A binder for this MarR family protein has to solve a problem of mixed chemistry. The site places aromatic and aliphatic side chains among lysines, arginines and aspartates, so a partner must cover greasy surface without stranding a charge away from water. The candidate here is a helical minibinder of 90 residues. Nothing is measured at the bench: every structure is a prediction, and every effect is judged from the computed interface.

Target sequence: MNKNSADYADEIIDLYSLLWDDFHKISFAQFKKYKFTAPQAMAVRQLKRTSYITLKELSEDLSLSKSTVSGIVDRLEKQCVVVREIPEDNRRTVRLSLSPEFIKDTDSTYIKKNCILDTIKNTDIKDIEKMIYGLEKFHTMLSANSKADKTNGDEEHY

Starting binder sequence: QSLASAALDVAAEYILFGDDPPLDLLLDPKNYELALEVIEKYSGSKSIDELVDKIVDEGMKEQGFSRDEEDKEKVKRVMRKAFKKVREEQ

Predicted starting complex, target first:
């Protein structure tokens, strides 16, 4: 049975969707480990947008009382998600940021790289090279369709 | 913890993810059962939009906060997709 161009397009879309789902499952599982409540999740989200802010600023951003936000921050600090810092030039003001460990552990690129490393550690190098070649070729082909001013090269040795 | 507050926790955690991830990750068996319970409790709602509005309002009131409109709309969008899928599969 011969495949036509529409059949190949369906296969590519299906494979892309499967890989997209796989990476999302892995990334989602990392966040699920923390079991955030809604207020906690929103505090984390706000600190991702604006780091190094006071408790007052965070309470204003969330539209919650300072006492409620203080309790949220206490729990997030116990989970090593938030760090409190006291600036040297203002010891009466505490600033809040996401911890470097939490940022690294939930970074999408870092999670994907670790998963890929685990996946390929026992994989034949020839198969790894084929995967890279296919991805590079597909990227080059898609990029050529979107650009009028640039020349996109094909593989020169093939 | 009320059904509304539990549903809000699920949706809020989901939006930390950033992109619009596959709905099947949200609707594992436990969350699917939660969605069925919510739909039954709020069966007087005439539309999915009305259901979602009630859930978000009650959950946020119970948890003692209000949200900026961008985050609130993301939570509502996630809930609309989930409840629509669950209703269609009944």
């Amino acid at each position: 049975m011969n495949k036509n161009s529409a059949d190949y397009a369906d296969e590519i879309i299906d494979l892309y969707s499967l890989l997209w789902d796989d990476f999302h499952k892995i990334s989602f599982a990392q966040f699920k480990k923390y079991k955030f409540t809604a207020p906690q999740a929103m505090a984390v989200r706000q600190l991702k947008r604006t780091s190094y802010i006071t408790l007052k600023e965070l309470s204003e951003d969330l539209s919650l009382s300072k006492s409620t936000v203080s309790g949220i921050v206490d729990r997030l600090e116990k989970q090593c998600v938030v760090v409190r810092e006291i600036p040297e030039d203002n010891r009466r003001t505490v600033r809040l940021s996401l911890s470097p460990e939490f940022i690294k552990d939930t970074d999408s690129t870092y999670i994907k790289k670790n998963c890929i490393l685990d996946t390929i550690k026992n994989t034949d190098i020839k198969d790894i090279e084929k995967m890279i070649y296919g991805l590079e070729k597909f990227h080059t082909m898609l990029s050529a369709n979107s650009k009028a001013d640039k020349t996109n090269g094909d593989e020169e040795h093939y | 913890q009320s059904l509304a507050s539990a549903a809000l926790d699920v949706a809020a955690e989901y939006i930390l993810f950033g992109d619009d991830p596959p709905l099947d990750l949200l609707l594992d068996p436990k969350n699917y059962e939660l969605a069925l319970e919510v739909i039954e409790k709020y069966s007087g709602s005439k539309s999915i939009d009305e259901l979602v509005d009630k859930i978000v309002d009650e959950g946020m009131k119970e948890q003692g906060f209000s949200r900026d409109e961008e985050d609130k709309e993301k939570v509502k969008r996630v809930m609309r997709k989930a409840f629509k899928k669950v209703r269609e599969e009944q």

In the starting model, the binder's first helix lays Leu16 and Phe17 against a patch that includes target Phe28, Phe31 and Phe36. Binder Phe65 covers target Ala38, Pro39 and Leu64, while binder Asp71 pairs with target Arg45 and Arg49. From here on, residues belong to the binder unless marked as the target's. Each variant is built on and compared with the current lead, initially the starting design.

The first variant puts leucine in place of Ala12 and aspartate in place of Leu16, and is disfavored by the calculation. In the current lead, Ala12 rests on target Ala38, and Leu16 sits among target Phe31, Phe36, Ala41, Val44 and Arg45. The variant yields no reliable binding geometry. Burying a carboxylate in that largely nonpolar pocket would be costly, and a larger residue 12 may crowd the helix, but the two effects cannot be separated.

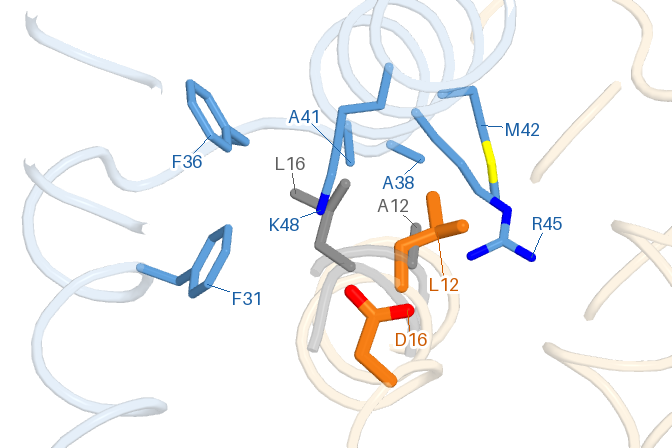
Aspartate at 16 and leucine at 12 are overlaid on the earlier pose near target Phe31, Phe36 and Ala38, with old side chains gray, new ones orange and target residues blue. Only one of the repeated predictions is pictured each time, with dashes for its possible hydrogen bonds; the text follows the consensus of the predictions, so the two can differ.

With methionine in place of Gly18 and serine in place of Asp24, predicted binding is greatly improved. Neither original loop residue holds a steady contact. Met18 now leans on target His24, and Ser24 grazes target Asp21 and Lys25. Nearby, Glu13 reaches target Phe28, and Ile15 and Asp19 engage target Arg45, the latter through a salt bridge, while Pro21 and Pro22 leave target His24. Added nonpolar surface and the removal of a negative charge near target Asp21 may both contribute. This variant becomes the current lead.

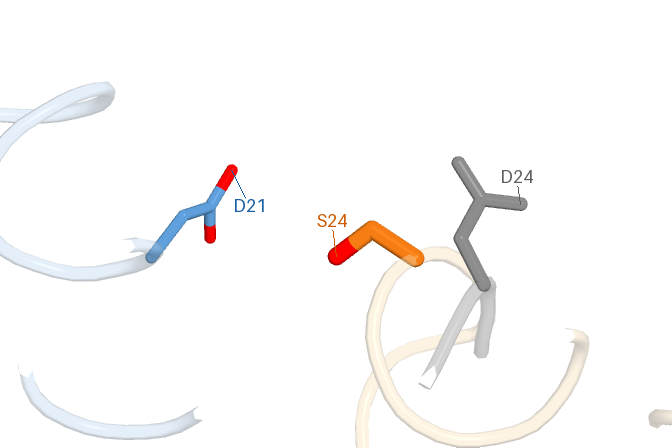
Serine in place of Asp24 is shown beside target Asp21.

Aspartate in place of Leu25, together with tyrosine in place of Phe65, is predicted to be very harmful. Leu25 normally lies against target His24 and Lys25, and Phe65 against a wholly nonpolar patch. The model cannot place this variant with confidence. Both mutations bring polar groups to positions where hydrocarbon meets the target, so either could be responsible.

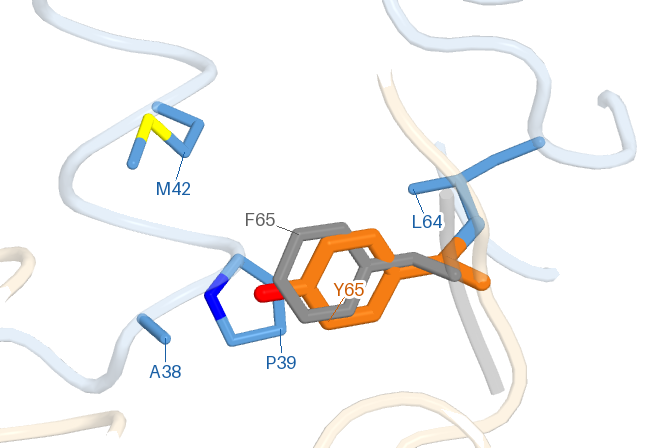
Tyrosine in place of Phe65 is shown with target Ala38, Pro39, Met42 and Leu64.

Pairing asparagine in place of Asp9 with phenylalanine in place of Leu16 sharply reduces predicted binding. In the current lead, Asp9 touches target Thr37 and accepts a hydrogen bond from the backbone of target Ala38. No dependable pose shows what becomes of these contacts. Phenylalanine keeps position 16 hydrophobic, but its rigid ring may be too large for the pocket that leucine fills.

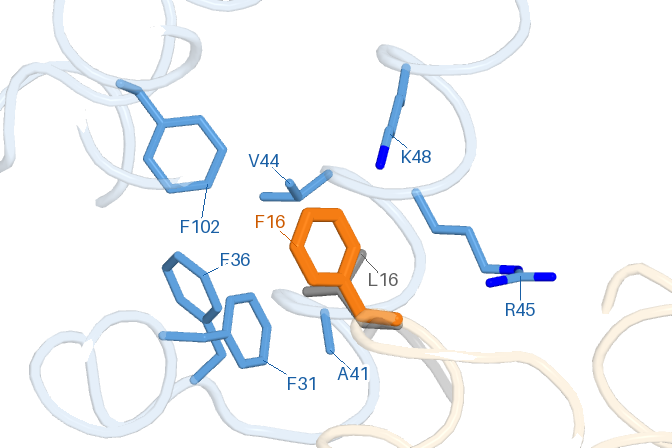
Phenylalanine in place of Leu16 appears among target Phe31, Phe36, Ala41, Val44 and Arg45.

Asparagine in place of Asp9 returns alongside alanine in place of Ile15, and the calculation strongly disfavors the pair. Asn9 preserves the aspartate's contacts, including the hydrogen bond. Ala15, however, gives up the isoleucine's hold on target Met42 and Arg45, and neighboring Leu16 slips from target Phe31, Phe36 and Val44 toward target Met42. This suggests that Ile15 helps seat the helix, although losing the charge at position 9 may also matter.

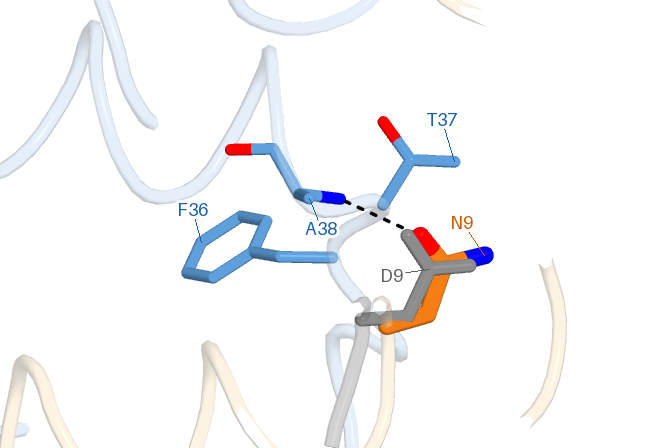
Asparagine in place of Asp9 is drawn with target Phe36, Thr37 and Ala38.

Methionine in place of Phe65 and tyrosine in place of Ser66 leave predicted binding essentially unchanged. Met65 still covers target Ala38 and Pro39, though it lets go of target Leu64, and Arg67 loses target Leu62. Tyr66, like the serine, only skims the surface around target Leu62 and Ser63. A flexible hydrophobic chain seems an adequate substitute for the ring in this setting. Neither mutation is retained.

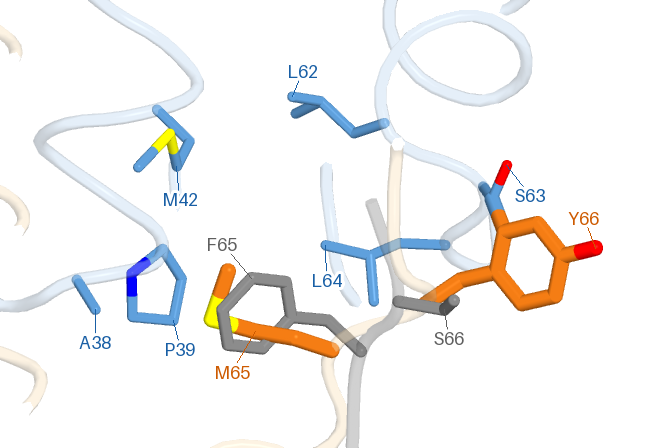
Methionine at 65 and tyrosine at 66 are shown near target Ala38, Pro39, Leu62, Ser63 and Leu64.

A variant with arginine in place of Glu13 and isoleucine in place of Phe17 is heavily disfavored by the calculation. Arg13 trades target Phe28 for target Lys35 and a hydrogen bond to the backbone of target Phe36. Ile17 keeps target Phe28 and Phe31 but misses target His24 and Ser27, which the ring also reaches. The smaller footprint is a plausible cause, as is a positive charge brought next to a lysine.

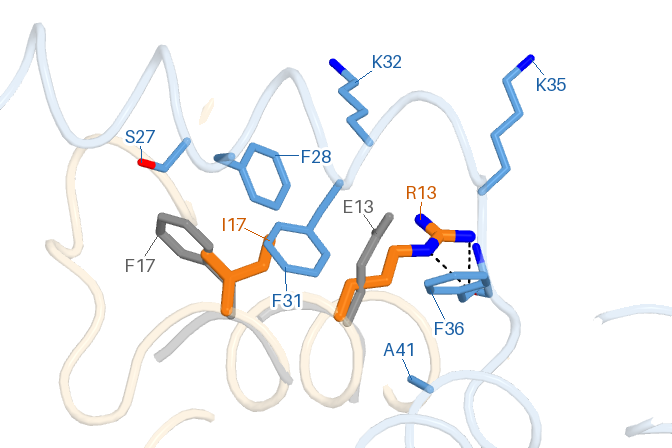
Isoleucine at 17 and arginine at 13 appear with target Ser27, Phe28, Phe31, Lys35 and Phe36.

Alanine in place of Ile15, this time with isoleucine in place of Leu25, lowers predicted binding by a wide margin. Ile25 maintains contact with target His24 and Lys25 and adds target Phe28, whereas Ala15 again loses target Met42 and Arg45. Suspicion falls on the alanine, since both variants containing it fare badly, but it is never tested alone.

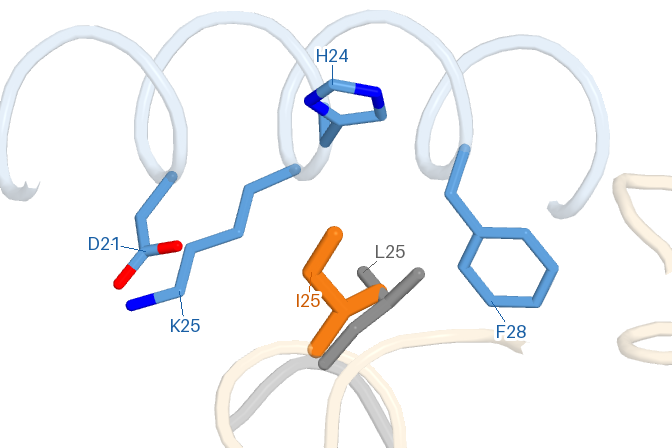
Isoleucine in place of Leu25 is shown with target Asp21, His24, Lys25 and Phe28.

Glutamate in place of Lys54 is predicted to be helpful. This position in the third helix has no stable contact with the target before or after, so direct contacts do not explain the gain. Elsewhere, Ser66 forms a main-chain hydrogen bond with target Leu62, and Asp68 a salt bridge with target Arg49. A more negative binder may suit a site rich in basic residues, or the effect may pass through the binder's own fold. Glu54 joins the current lead.

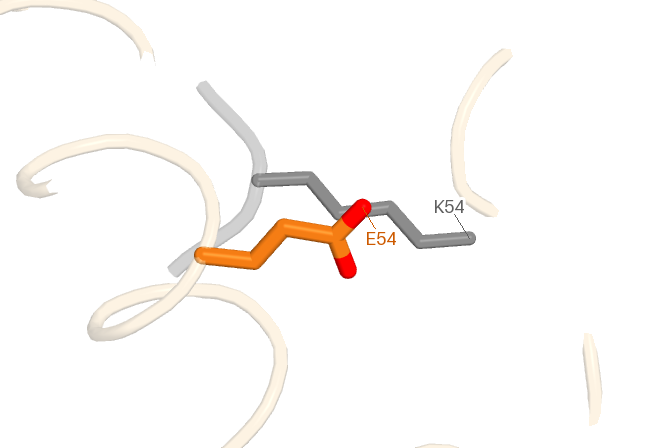
Glutamate in place of Lys54 is shown, with no target residue near enough to draw.

Methionine in place of Leu16, as a lone mutation, greatly reduces predicted binding. Met16 touches the same pocket residues as leucine and adds a hydrogen bond from its backbone to target Lys48. Farther away, Ser66 and Arg67 lose hydrogen bonds to target Leu62, Gln46 and Asp61. The local contacts offer little explanation, but the longer, unbranched chain may seat the binder differently. Hydrophobicity alone appears insufficient here.

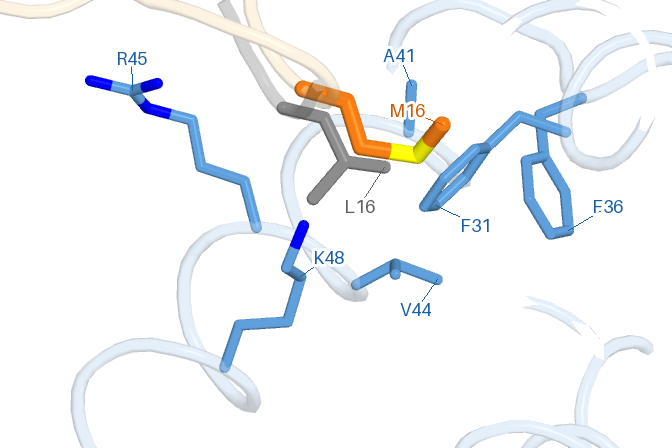
Methionine in place of Leu16 lies among target Phe31, Phe36, Val44, Arg45 and Lys48.

Lysine in place of Ser24 and glutamine in place of Leu25 are together predicted to do considerable harm. In the current lead, Ser24 is hydrogen bonded to target Asp21, and Leu25 rests on target His24 and Lys25. The variant has no trustworthy docked arrangement. Lysine might pair with the aspartate but could also be repelled by target Lys25, while glutamine makes a nonpolar contact polar.

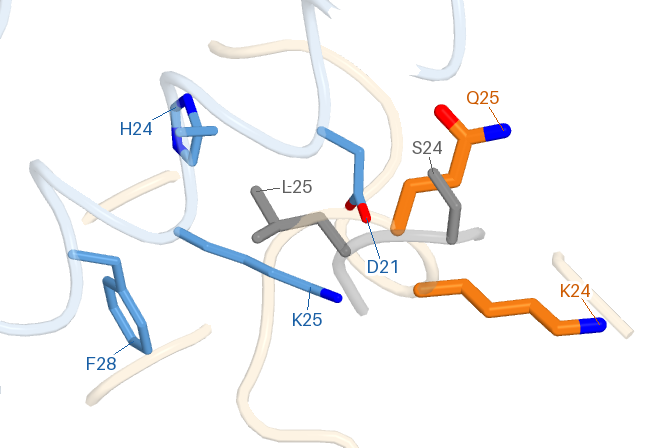
Lysine at 24 and glutamine at 25 are drawn with target Asp21, His24, Lys25 and Phe28.

With aspartate in place of Leu8 and arginine in place of Lys74, predicted binding falls steeply. Leu8 ordinarily touches target Ala38, and Lys74 lies near the like charge of target Arg45. The variant's placement is too uncertain to assign contacts. Arginine leaves that potential repulsion in place, while aspartate swaps a hydrophobic contact for a charge, making it the likelier, though unproven, cause.

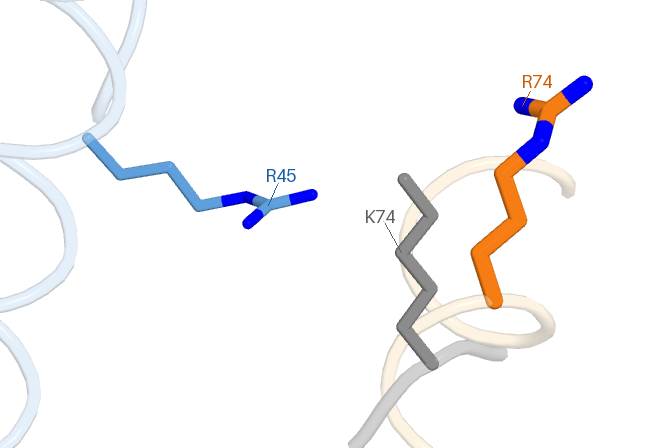
Arginine in place of Lys74 is overlaid on the earlier pose beside target Arg45.

The combination of alanine in place of Phe17 and asparagine in place of Asp68 is strongly disfavored by the calculation. Ala17 still meets target Phe28 and Phe31 but, like isoleucine before it, falls short of target His24 and Ser27. Neutral Asn68 forfeits the salt bridge to target Arg49 and merely brushes that residue and target Gln46. Lost aromatic surface and a lost ion pair could each contribute.

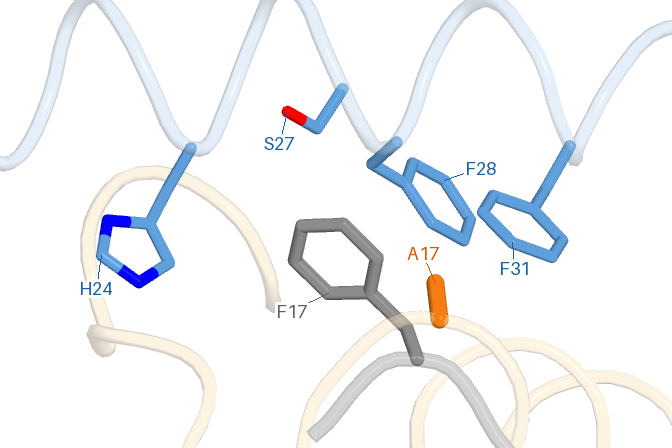
Alanine in place of Phe17 is shown with target His24, Ser27, Phe28 and Phe31.

Leucine in place of Pro22 is predicted to be severely harmful. The proline rests against target Trp20, whereas leucine finds no lasting partner and the whole binder shifts. Leu8 leaves target Ala38, Ile15 leaves target Met42, and Glu13 moves from target Phe28 to target Phe31 and the nearby backbone. Because proline restricts the main chain, it probably shapes this loop as well as supplying a contact.

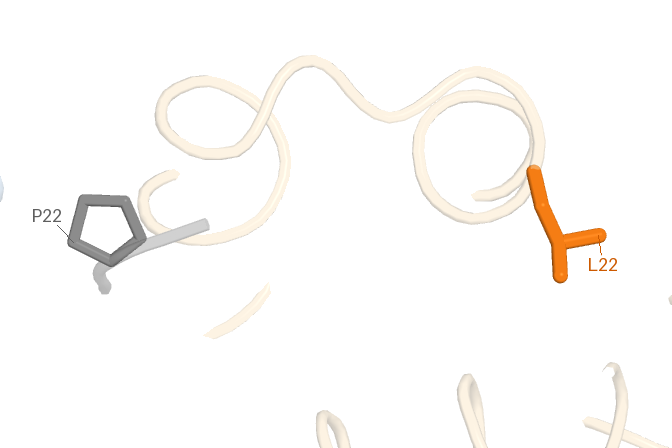
Leucine in place of Pro22 is shown with the old binder overlaid on the new pose and no target residue near enough to draw.

Glutamine in place of Glu13, combined with leucine in place of Val56, is favored by the calculation. Gln13 stays on target Phe28 and adds a hydrogen bond to the backbone of target Phe36, plausibly because an amide can donate where a carboxylate cannot. Arg13 also bonds to that backbone in a disfavored variant, so the bond alone guarantees nothing. Residue 56 remains off the interface but may adjust internal packing, and the loop bearing Phe65 and Ser66 turns toward target Met42. Both mutations are carried forward, their shares unresolved.

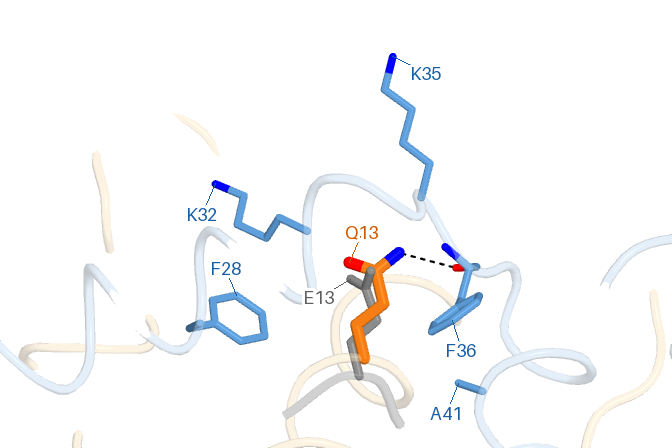
Glutamine in place of Glu13 appears with target Phe28, Lys32, Lys35 and Phe36.

Isoleucine in place of Leu16 and tryptophan in place of Gln63 leave predicted binding much reduced. Ile16 retains most of the pocket and gains a backbone hydrogen bond to target Lys48, but loses target Arg45. Trp63 extends the glutamine's contact with target Pro39 to target Ala38, while Phe65 and Ser66 come away from target Met42. Branching nearer the backbone may fit the pocket poorly, or the bulky indole may displace the adjacent loop.

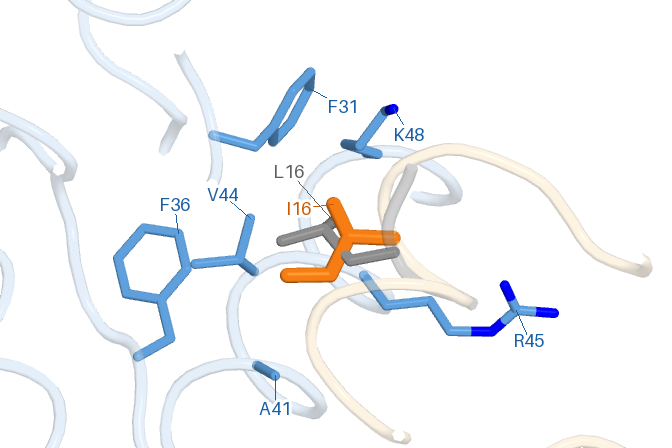
Isoleucine in place of Leu16 is drawn among target Phe31, Phe36, Val44, Arg45 and Lys48.

Proline in place of Ser45 with isoleucine in place of Phe65 is predicted to be highly harmful. Loop position 45 holds no steady target contact in either form. Ile65 keeps target Met42 but exchanges target Ala38 for target Pro39 and Leu64, and both Ile15 and Ser66 lose target Met42. Since methionine appears tolerated at 65, the trouble may be isoleucine's shape, or else backbone strain from the proline.

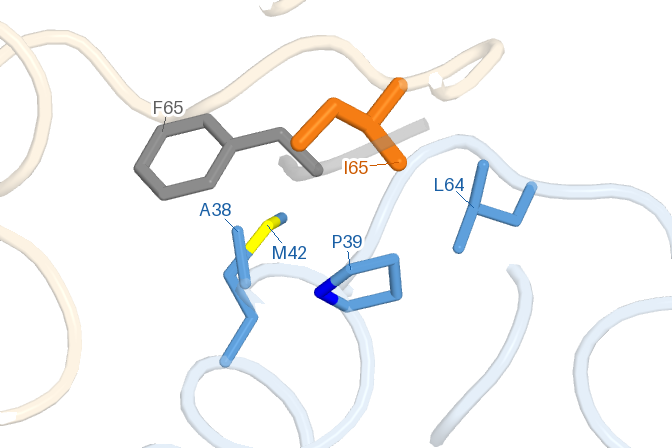
Isoleucine in place of Phe65 is shown with target Ala38, Pro39, Met42 and Leu64.

The best design overall therefore carries Gln13, Met18, Ser24, Glu54 and Leu56. Its interface is modelled with confidence, and its predicted binding is far better than that of the start.

Final binder sequence: QSLASAALDVAAQYILFMDDPPLSLLLDPKNYELALEVIEKYSGSKSIDELVDEILDEGMKEQGFSRDEEDKEKVKRVMRKAFKKVREEQ

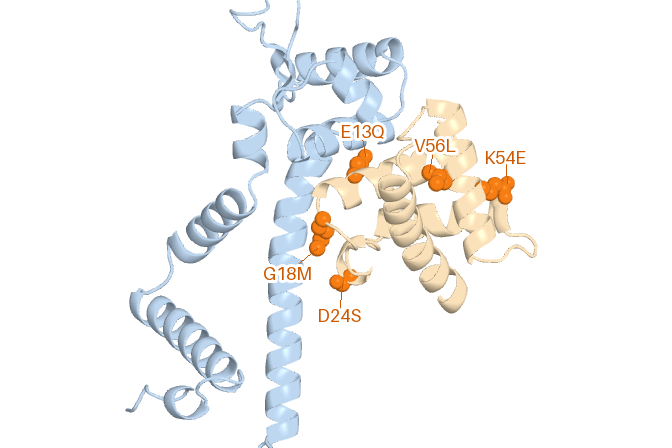
The whole final complex is shown with the target pale blue, the binder pale orange and the side chains that differ from the start as orange spheres.

Against this target, the predictions favor a helix with a closely fitted hydrophobic face. Leucine suits position 16, in the pocket lined by target Phe31, Phe36, Ala41 and Val44; every variant replacing it is disfavored, though only methionine is tested alone. Paired mutations point to an aromatic ring at 17, spanning target His24 to Phe31, and a substantial aliphatic chain at 15, against target Met42 and Arg45. Leu8 and a small Ala12 cover target Ala38, while Asp9 and Gln13 hydrogen bond to the target's backbone.

Around that helix, the calculations prefer Met18 and Pro22 against target Trp20, a small neutral residue 24 beside target Asp21, and nonpolar side chains at 25 and 65. Acidic residues appear well placed at 71, facing the target's arginines, and at 54, away from the interface. The changes they argue against are putting charged or polar groups on the hydrophobic contacts, trimming residues 15 and 17, reshaping residue 16 and removing the proline at 22.